The starting design was a 75-residue helical minibinder set against PTS sugar transporter subunit IIA from Myxococcota. All structures and binding outcomes described here were computed, and none was measured in an assay.

Target sequence: MRLPDILSVSRTLIATPAGGRLDKRAVLRRLAELLTQELPMDAKHLAALLEDRERLQSTGIGDGVAIPHTSAEEATQQTAALLLCPQGVPFDAIDGAPVFIVFGVVGPRRSTKEHLKTLARVSRLLRSPETRRALLELKTPEEVFAFVEEQDRALG

Starting binder: MSEEERRRRERRELVKKMREEFTEEEFVELVAYGDDPEVLRAKRELQEKLRRGEEVTREDLRKFFKIVIKAAEKQ

Predicted starting complex, target first:
Amino acid sequence: MRLPDILSVSRTLIATPAGGRLDKRAVLRRLAELLTQELPMDAKHLAALLEDRERLQSTGIGDGVAIPHTSAEEATQQTAALLLCPQGVPFDAIDGAPVFIVFGVVGPRRSTKEHLKTLARVSRLLRSPETRRALLELKTPEEVFAFVEEQDRALG
Amino acid sequence: MSEEERRRRERRELVKKMREEFTEEEFVELVAYGDDPEVLRAKRELQEKLRRGEEVTREDLRKFFKIVIKAAEKQ
């Protein structure tokens, strides 16, 4: 599985600074809206599933990255969304730092092994500070998606 | 020290020890099973150890990882 296979330009968003910073709950709701563009489920329902998972332990893995994730009966394949928040979001990340890159994944129930492989690949893609910095300087969802394609190919 | 500051310090210390012990893939696996009841209980026990001022050892982390692997095998 390659990350571009489960992501799309339409599920990629760069949050603008207008109106102030998003909080964690708003981020999860925005991710749910992106993810449900192509899922037969209500965005409010998926937001609740993401919030339930997040309540157990934050998916902010440090270094400005979060990987919100859940499973849903309505998902027949993994679907991802990428939300960039250049002004930072308080996310209760495990290192205490704000989050700037939010890569959300929803997948089928009982596919935990494949789900884990996806999350690990996201973490590897975003491990490099240079990759994270370059990503956050991009201006359009099209540029972001193309950059993810390039970086994912480099992972092998 | 406030309770909020103490919790942040505890989280940073646990994360530091986890990143020293585990590869990136192992680290993400530990986060991904946050909703498994056995994994959640084991994670809480590690956090309580830190709260009591006790050292979280390499053996504690490896035992925790075995619980995570068992949770992954249930799929």
């Amino acid at each position: 599985m390659r990350l571009p296979d489960i992501l799309s330009v339409s599920r990629t968003l760069i949050a603008t600074p207008a109106g102030g910073r998003l909080d964690k709950r708003a981020v999860l709701r925005r991710l749910a809206e992106l993810l449900t563009q192509e899922l037969p489920m209500d965005a409010k329902h998926l937001a609740a599933l993401l919030e339930d998972r997040e309540r157990l332990q934050s998916t902010g893995i440090g270094d400005g990255v979060a990987i919100p994730h859940t499973s849903a009966e309505e998902a027949t394949q993994q679907t991802a969304a990428l939300l960039l928040c250049p002004q930072g979001v308080p996310f209760d990340a495990i290192d205490g730092a704000p989050v700037f890159i939010v890569f959300g994944v929803v997948g089928p129930r009982r596919s935990t092994k494949e789900h884990l492989k996806t999350l690990a690949r996201v973490s590897r893609l975003l491990r490099s500070p240079e990759t994270r910095r370059a990503l956050l300087e991009l201006k359009t969802p099209e540029e972001v998606f193309a950059f993810v394609e390039e970086q994912d190919r480099a992972l092998g | 020290m406030s309770e909020e500051e103490r919790r942040r310090r505890e989280r940073r210390e646990l994360v530091k020890k986890m990143r020293e012990e585990f590869t990136e893939e192992e680290f993400v696996e530990l986060v991904a099973y946050g909703d498994d009841p056995e994994v959640l209980r084991a994670k809480r026990e590690l956090q309580e150890k830190l709260r009591r001022g006790e050292e979280v050892t390499r053996e504690d982390l490896r035992k925790f990882f075995k619980i995570v692997i068992k949770a992954a095998e249930k799929q």

Binder helix 2 supplied most of the interface. V28 lay against target L119 and A120, V31 against target T59 and I61, and F27 against target I94, while E24 and E25 formed salt bridges with target R127 and R124, respectively. Helix 1 met the target's I94–D95 loop, and helix 3 reached target Q57. Throughout, residues not marked as the target's belong to the binder. Each step was compared with the reference, the best design up to that point.

In step 1, the predicted effect of R11K+E29D on target engagement was negligible. K11 settled against target D95, but the shorter D29 only grazed target L116, and E25 lost its salt bridge. The starting design remained the reference.

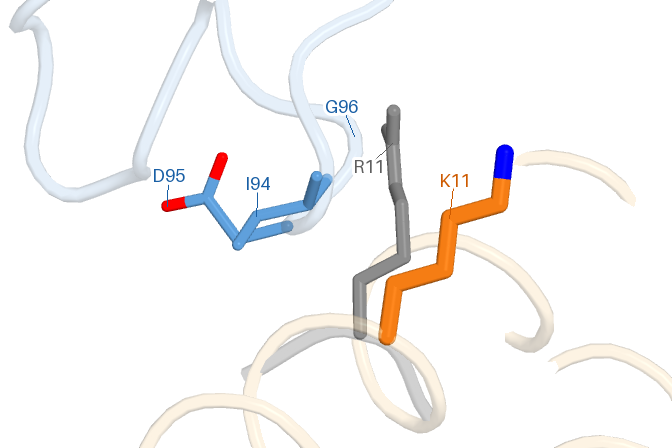
R11K near target I94, D95 and G96, with the old binder overlaid on the new pose (old side chain gray, new orange, target residues blue). The close-ups each come from a single predicted structure, whose polar contacts are dashed; some don't hold up in repeat predictions, and the text doesn't count them.

For E25W+V28W, step 2, predicted affinity fell. The variant could not be placed reliably, so contacts cannot explain the result, though bulky rings plausibly fitted poorly where glutamate and valine had sat.

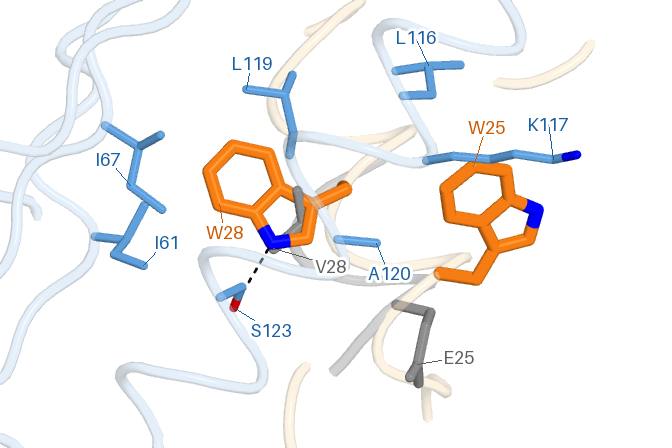
V28W and E25W with target I61, L116, L119 and A120.

Per the model, binding after step 3, A32V+K43R, moved sharply upward. V32 rested on target L116, which alanine had only skimmed, whereas R43 lost lysine's hydrogen bond to target Q57. Fuller hydrophobic contact is the likelier cause, although neither substitution was tested alone. Both entered the reference.

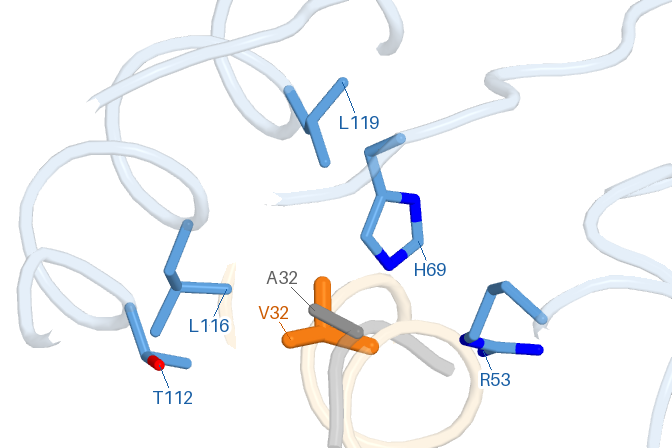
A32V among target R53, H69, L116 and L119.

The computed affinity of V32A+G34L+D35Y, step 4, was lower than the reference's. L34 reached target Q57, but positions 28, 29 and 32 drew away from target L116, and Y35 gave up aspartate's salt bridge to target R53. Uncovering the leucine may have been costly.

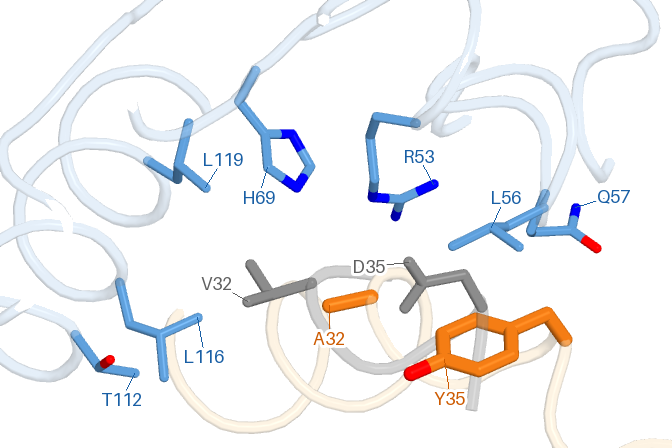
D35Y and V32A with target R53, L56 and L116.

Step 5, D35Y+L40K, likely favored complex formation, according to the prediction, and became the reference. Y35 lay against target R53 and L56, and K40 made a hydrogen bond to the backbone of target L56, which a leucine side chain cannot do. Hydrogen bonds also appeared between V32's backbone and target R53, and between R43 and target Q57. Tyrosine was thus acceptable here, pointing to V32A or G34L as the trouble in step 4.

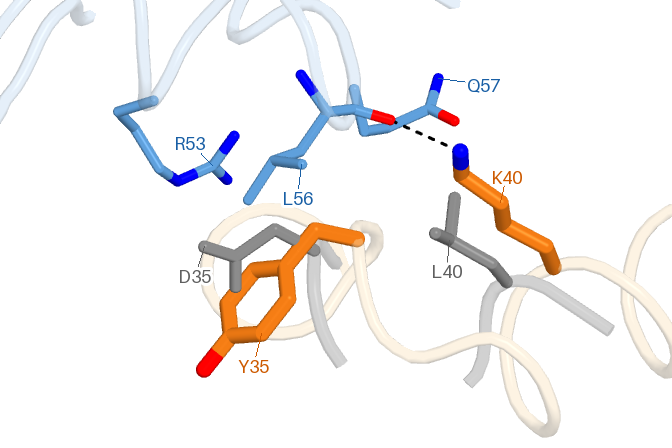
D35Y and L40K beside target R53, L56 and Q57.

The modelled effect of G34A+R43K, step 6, was reduced engagement. A34 touched target Q57, but K43 lost arginine's hydrogen bond to it, and R11 and V15 slipped off target D95. These losses may have outweighed the added methyl group.

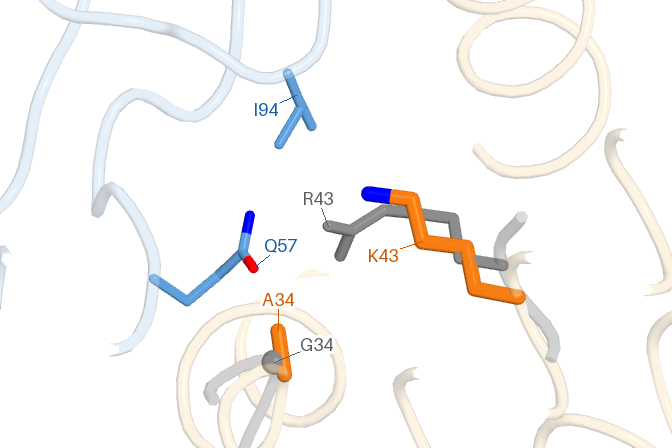
R43K and G34A near target Q57 and I94.

For Y33F+K40L, step 7, expected affinity stayed level, leaving the reference unchanged. Either ring at position 33 only brushed target T112. The hydrogen bonds from positions 40 and 43 disappeared, suggesting that neither was essential.

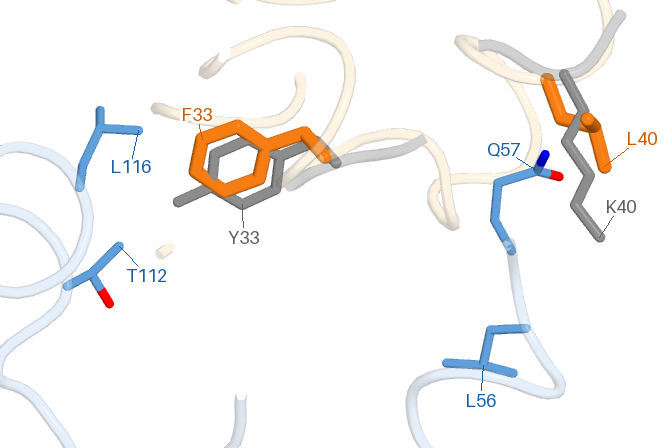
K40L and Y33F with target L56, Q57, T112 and L116.

Per the model, binding after R8M+F27W, step 8, moved neither up nor down, and the pair was not kept. M8 stayed against target G96. W27 gained a hydrogen bond to the backbone of target I61 while R19 lost its own, perhaps an even exchange.

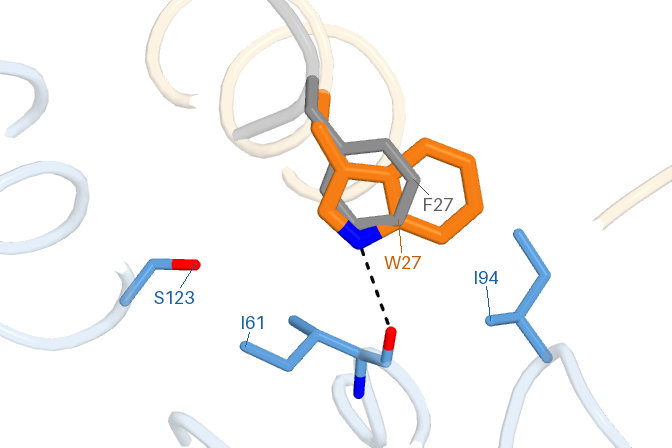
F27W beside target I61, I94 and S123.

In step 9, R11W+R19E had lower predicted affinity than the reference. E19 turned a like-charge encounter with target R127 into a salt bridge, and W11 took over hydrogen bonding to the backbone of target I61. However, the original arginines' salt bridges to target D92 and D63 vanished, and V15 left target I94 and D95. Although R12 picked up target D63, the rearrangement apparently cost more than it returned.

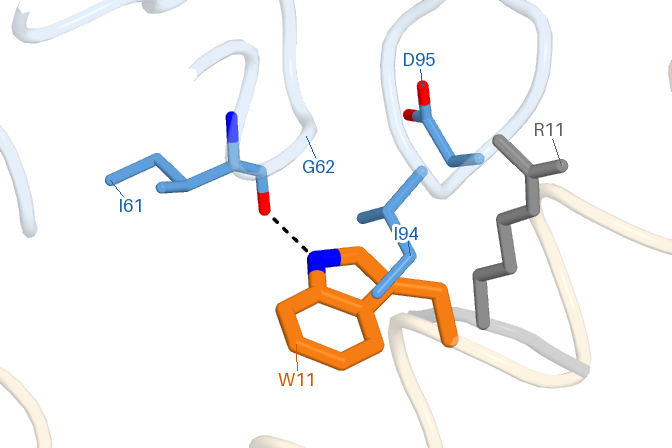
R11W near target I61, I94 and D95, with the old binder overlaid on the new pose.

Step 10, R8Q+R11N+V28F, was predicted to strongly disfavor complex formation. N11 lacked arginine's salt bridge to target D92. F28 left target A120 and spread toward target I61, I67 and S123, while V31 lost target T59 and both V32 and R43 lost hydrogen bonds. The ring may have gained its contacts by displacing the helix.

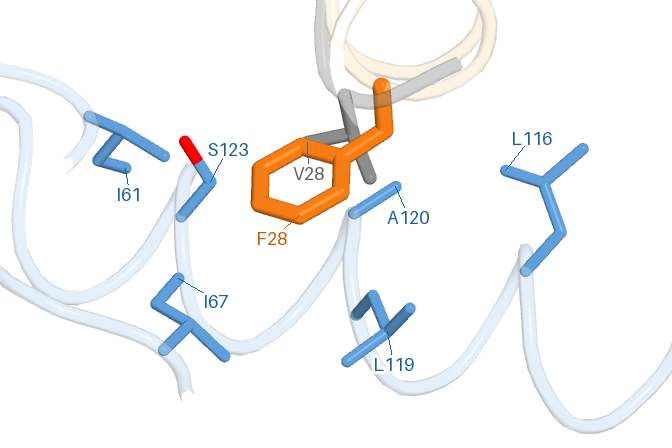
V28F among target I61, I67, L119 and S123.

The computed effect of R19K+V28N, step 11, was greatly reduced engagement. K19 preserved arginine's bonds to target I61 and D63. N28 hydrogen-bonded to target S123 and the backbone of target L119, but left target A120, and E24 lost its bond to target S123. Burying an amide means stripping away its water, a cost the new bonds may not have repaid.

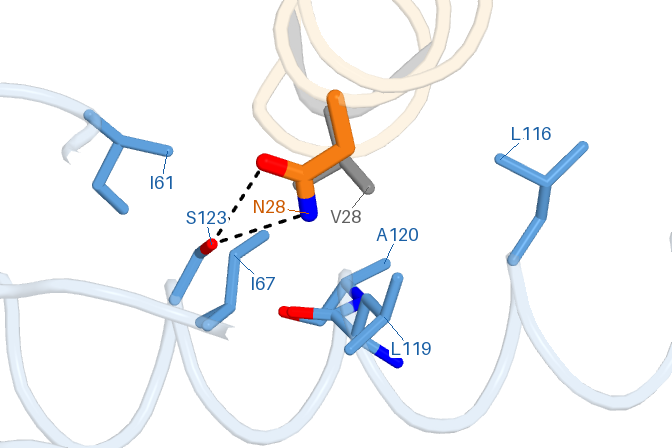
V28N beside target L119, A120 and S123.

For V15P+Y35W, step 12, predicted affinity held steady, and the reference stood. W35 covered target R53 and L56 as tyrosine had, and P15 kept target I94 but not D95. V31 traded target T59 for target I67, and V32 reached target H69, possibly offsetting proline's usual strain on a helix.

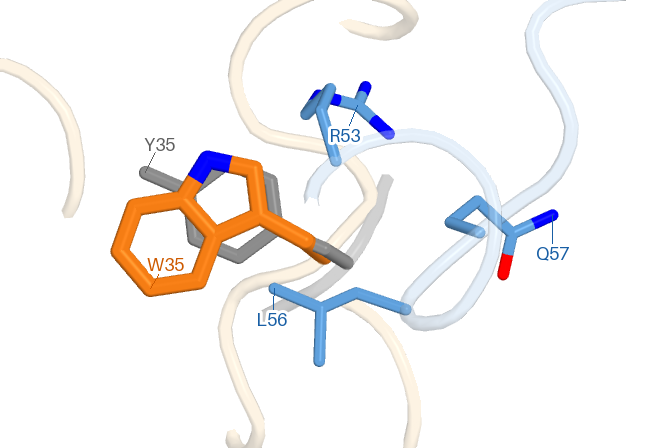
Y35W with target R53, L56 and Q57.

Per the model, binding after K16R+F27Y+F64L, step 13, moved upward, and all three substitutions joined the reference. Y27 gave up target I94, which R43 now covered, and hydrogen-bonded to the backbone of target I61. Unlike W27, it left R19's bond intact. That may explain the gain, though positions 16 and 64, which made no lasting target contact, could have acted through the fold.

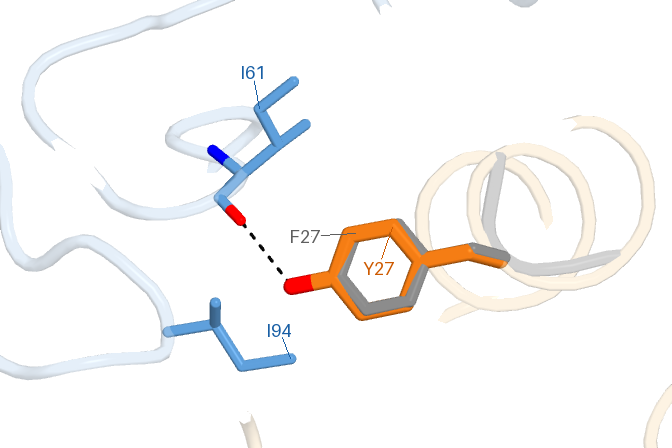
F27Y beside target I61 and I94.

The expected affinity of R8Q+V28Y+E29W, step 14, was far lower than the reference's. Q8 and W29 retained their predecessors' partners, target G96 and L116. Y28 extended to target I61, I67 and L116, while V31 lost its hold on target R53 and T59. As with phenylalanine, crowding is a reasonable inference.

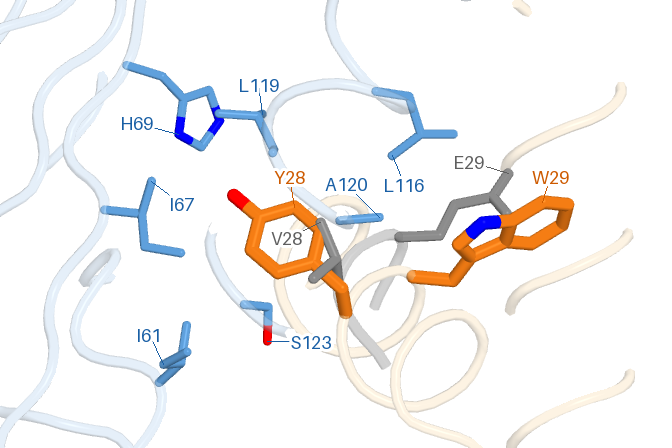
V28Y and E29W among target I61, I67, L116 and L119.

Step 15, V28E+K40V, likely disfavored complex formation, and by a wide predicted margin. E28 abandoned target L119 and A120 for a salt bridge with target R124, and V40 could not keep lysine's hydrogen bond to target L56. A charge was probably a poor replacement for valine on that nonpolar patch.

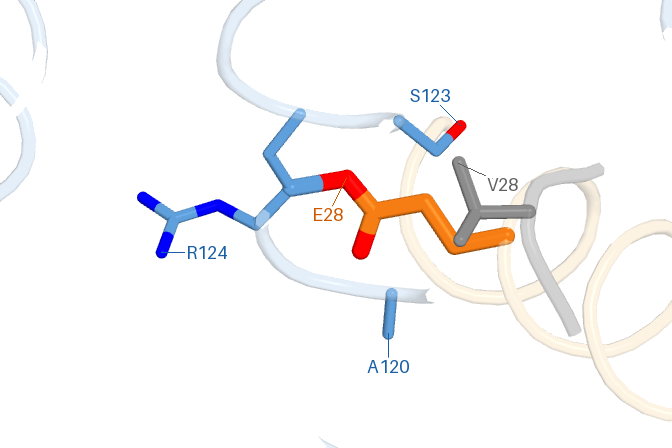
V28E near target A120, S123 and R124, with the old binder overlaid on the new pose.

In step 16, the modelled effect of E24W+K40R+R43W was much weaker engagement. W24 reached target I61 and the backbone of target S123 but forfeited the salt bridge to target R127. R40 lost the hydrogen bond to target L56, W43 stayed on target I94, and helix 1 loosened from target D95 and G96. Removing an acid beside the target's arginines plausibly contributed.

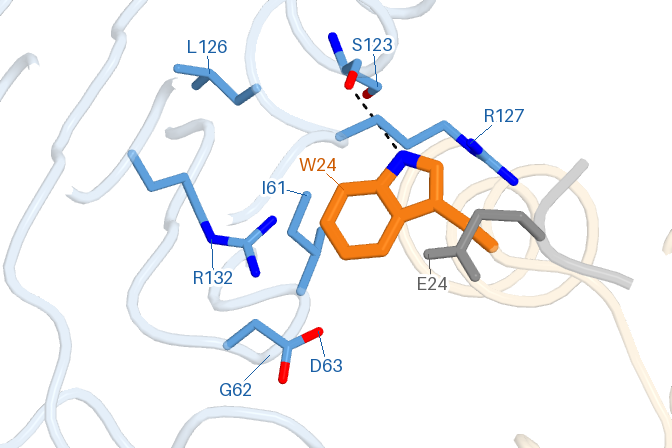
E24W near target I61, S123 and R127, with the old binder overlaid on the new pose.

The best design was that of step 13, carrying K16R+F27Y+A32V+D35Y+L40K+K43R+F64L. It had a confidently modelled interface and was predicted to bind far better than the start.

Final binder: MSEEERRRRERRELVRKMREEFTEEEYVELVVYGYDPEVKRARRELQEKLRRGEEVTREDLRKLFKIVIKAAEKQ

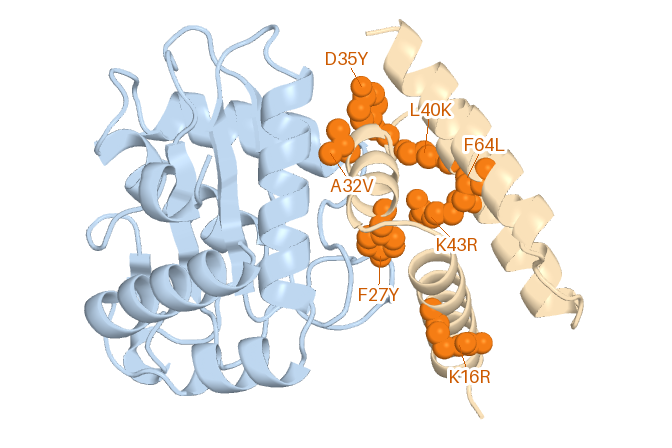
The final complex, with the target pale blue, the binder pale orange and side chains that differ from the start as orange spheres.

For this target, the predictions favored compact hydrophobic side chains along helix 2: V28 on target L119 and A120, V31 on target T59 and I61, and V32 on target L116. Around them, they favored polar partners: Y27 and R19 bonding to the backbone of target I61, a positive charge at position 19 for target D63, and an acid at position 24 for target S123 and R127. The edge was more forgiving, accepting tyrosine or tryptophan at position 35 against target L56, and lysine or leucine at position 40.

The predictions argued against exchanging E24 for a bulky ring, reversing the charge of R19 or shrinking V32, although each of those came with other substitutions. The most consistent warning concerned position 28, where every variant carrying an aromatic, polar or charged replacement for valine was predicted to bind worse, even when the new side chain touched more of the target.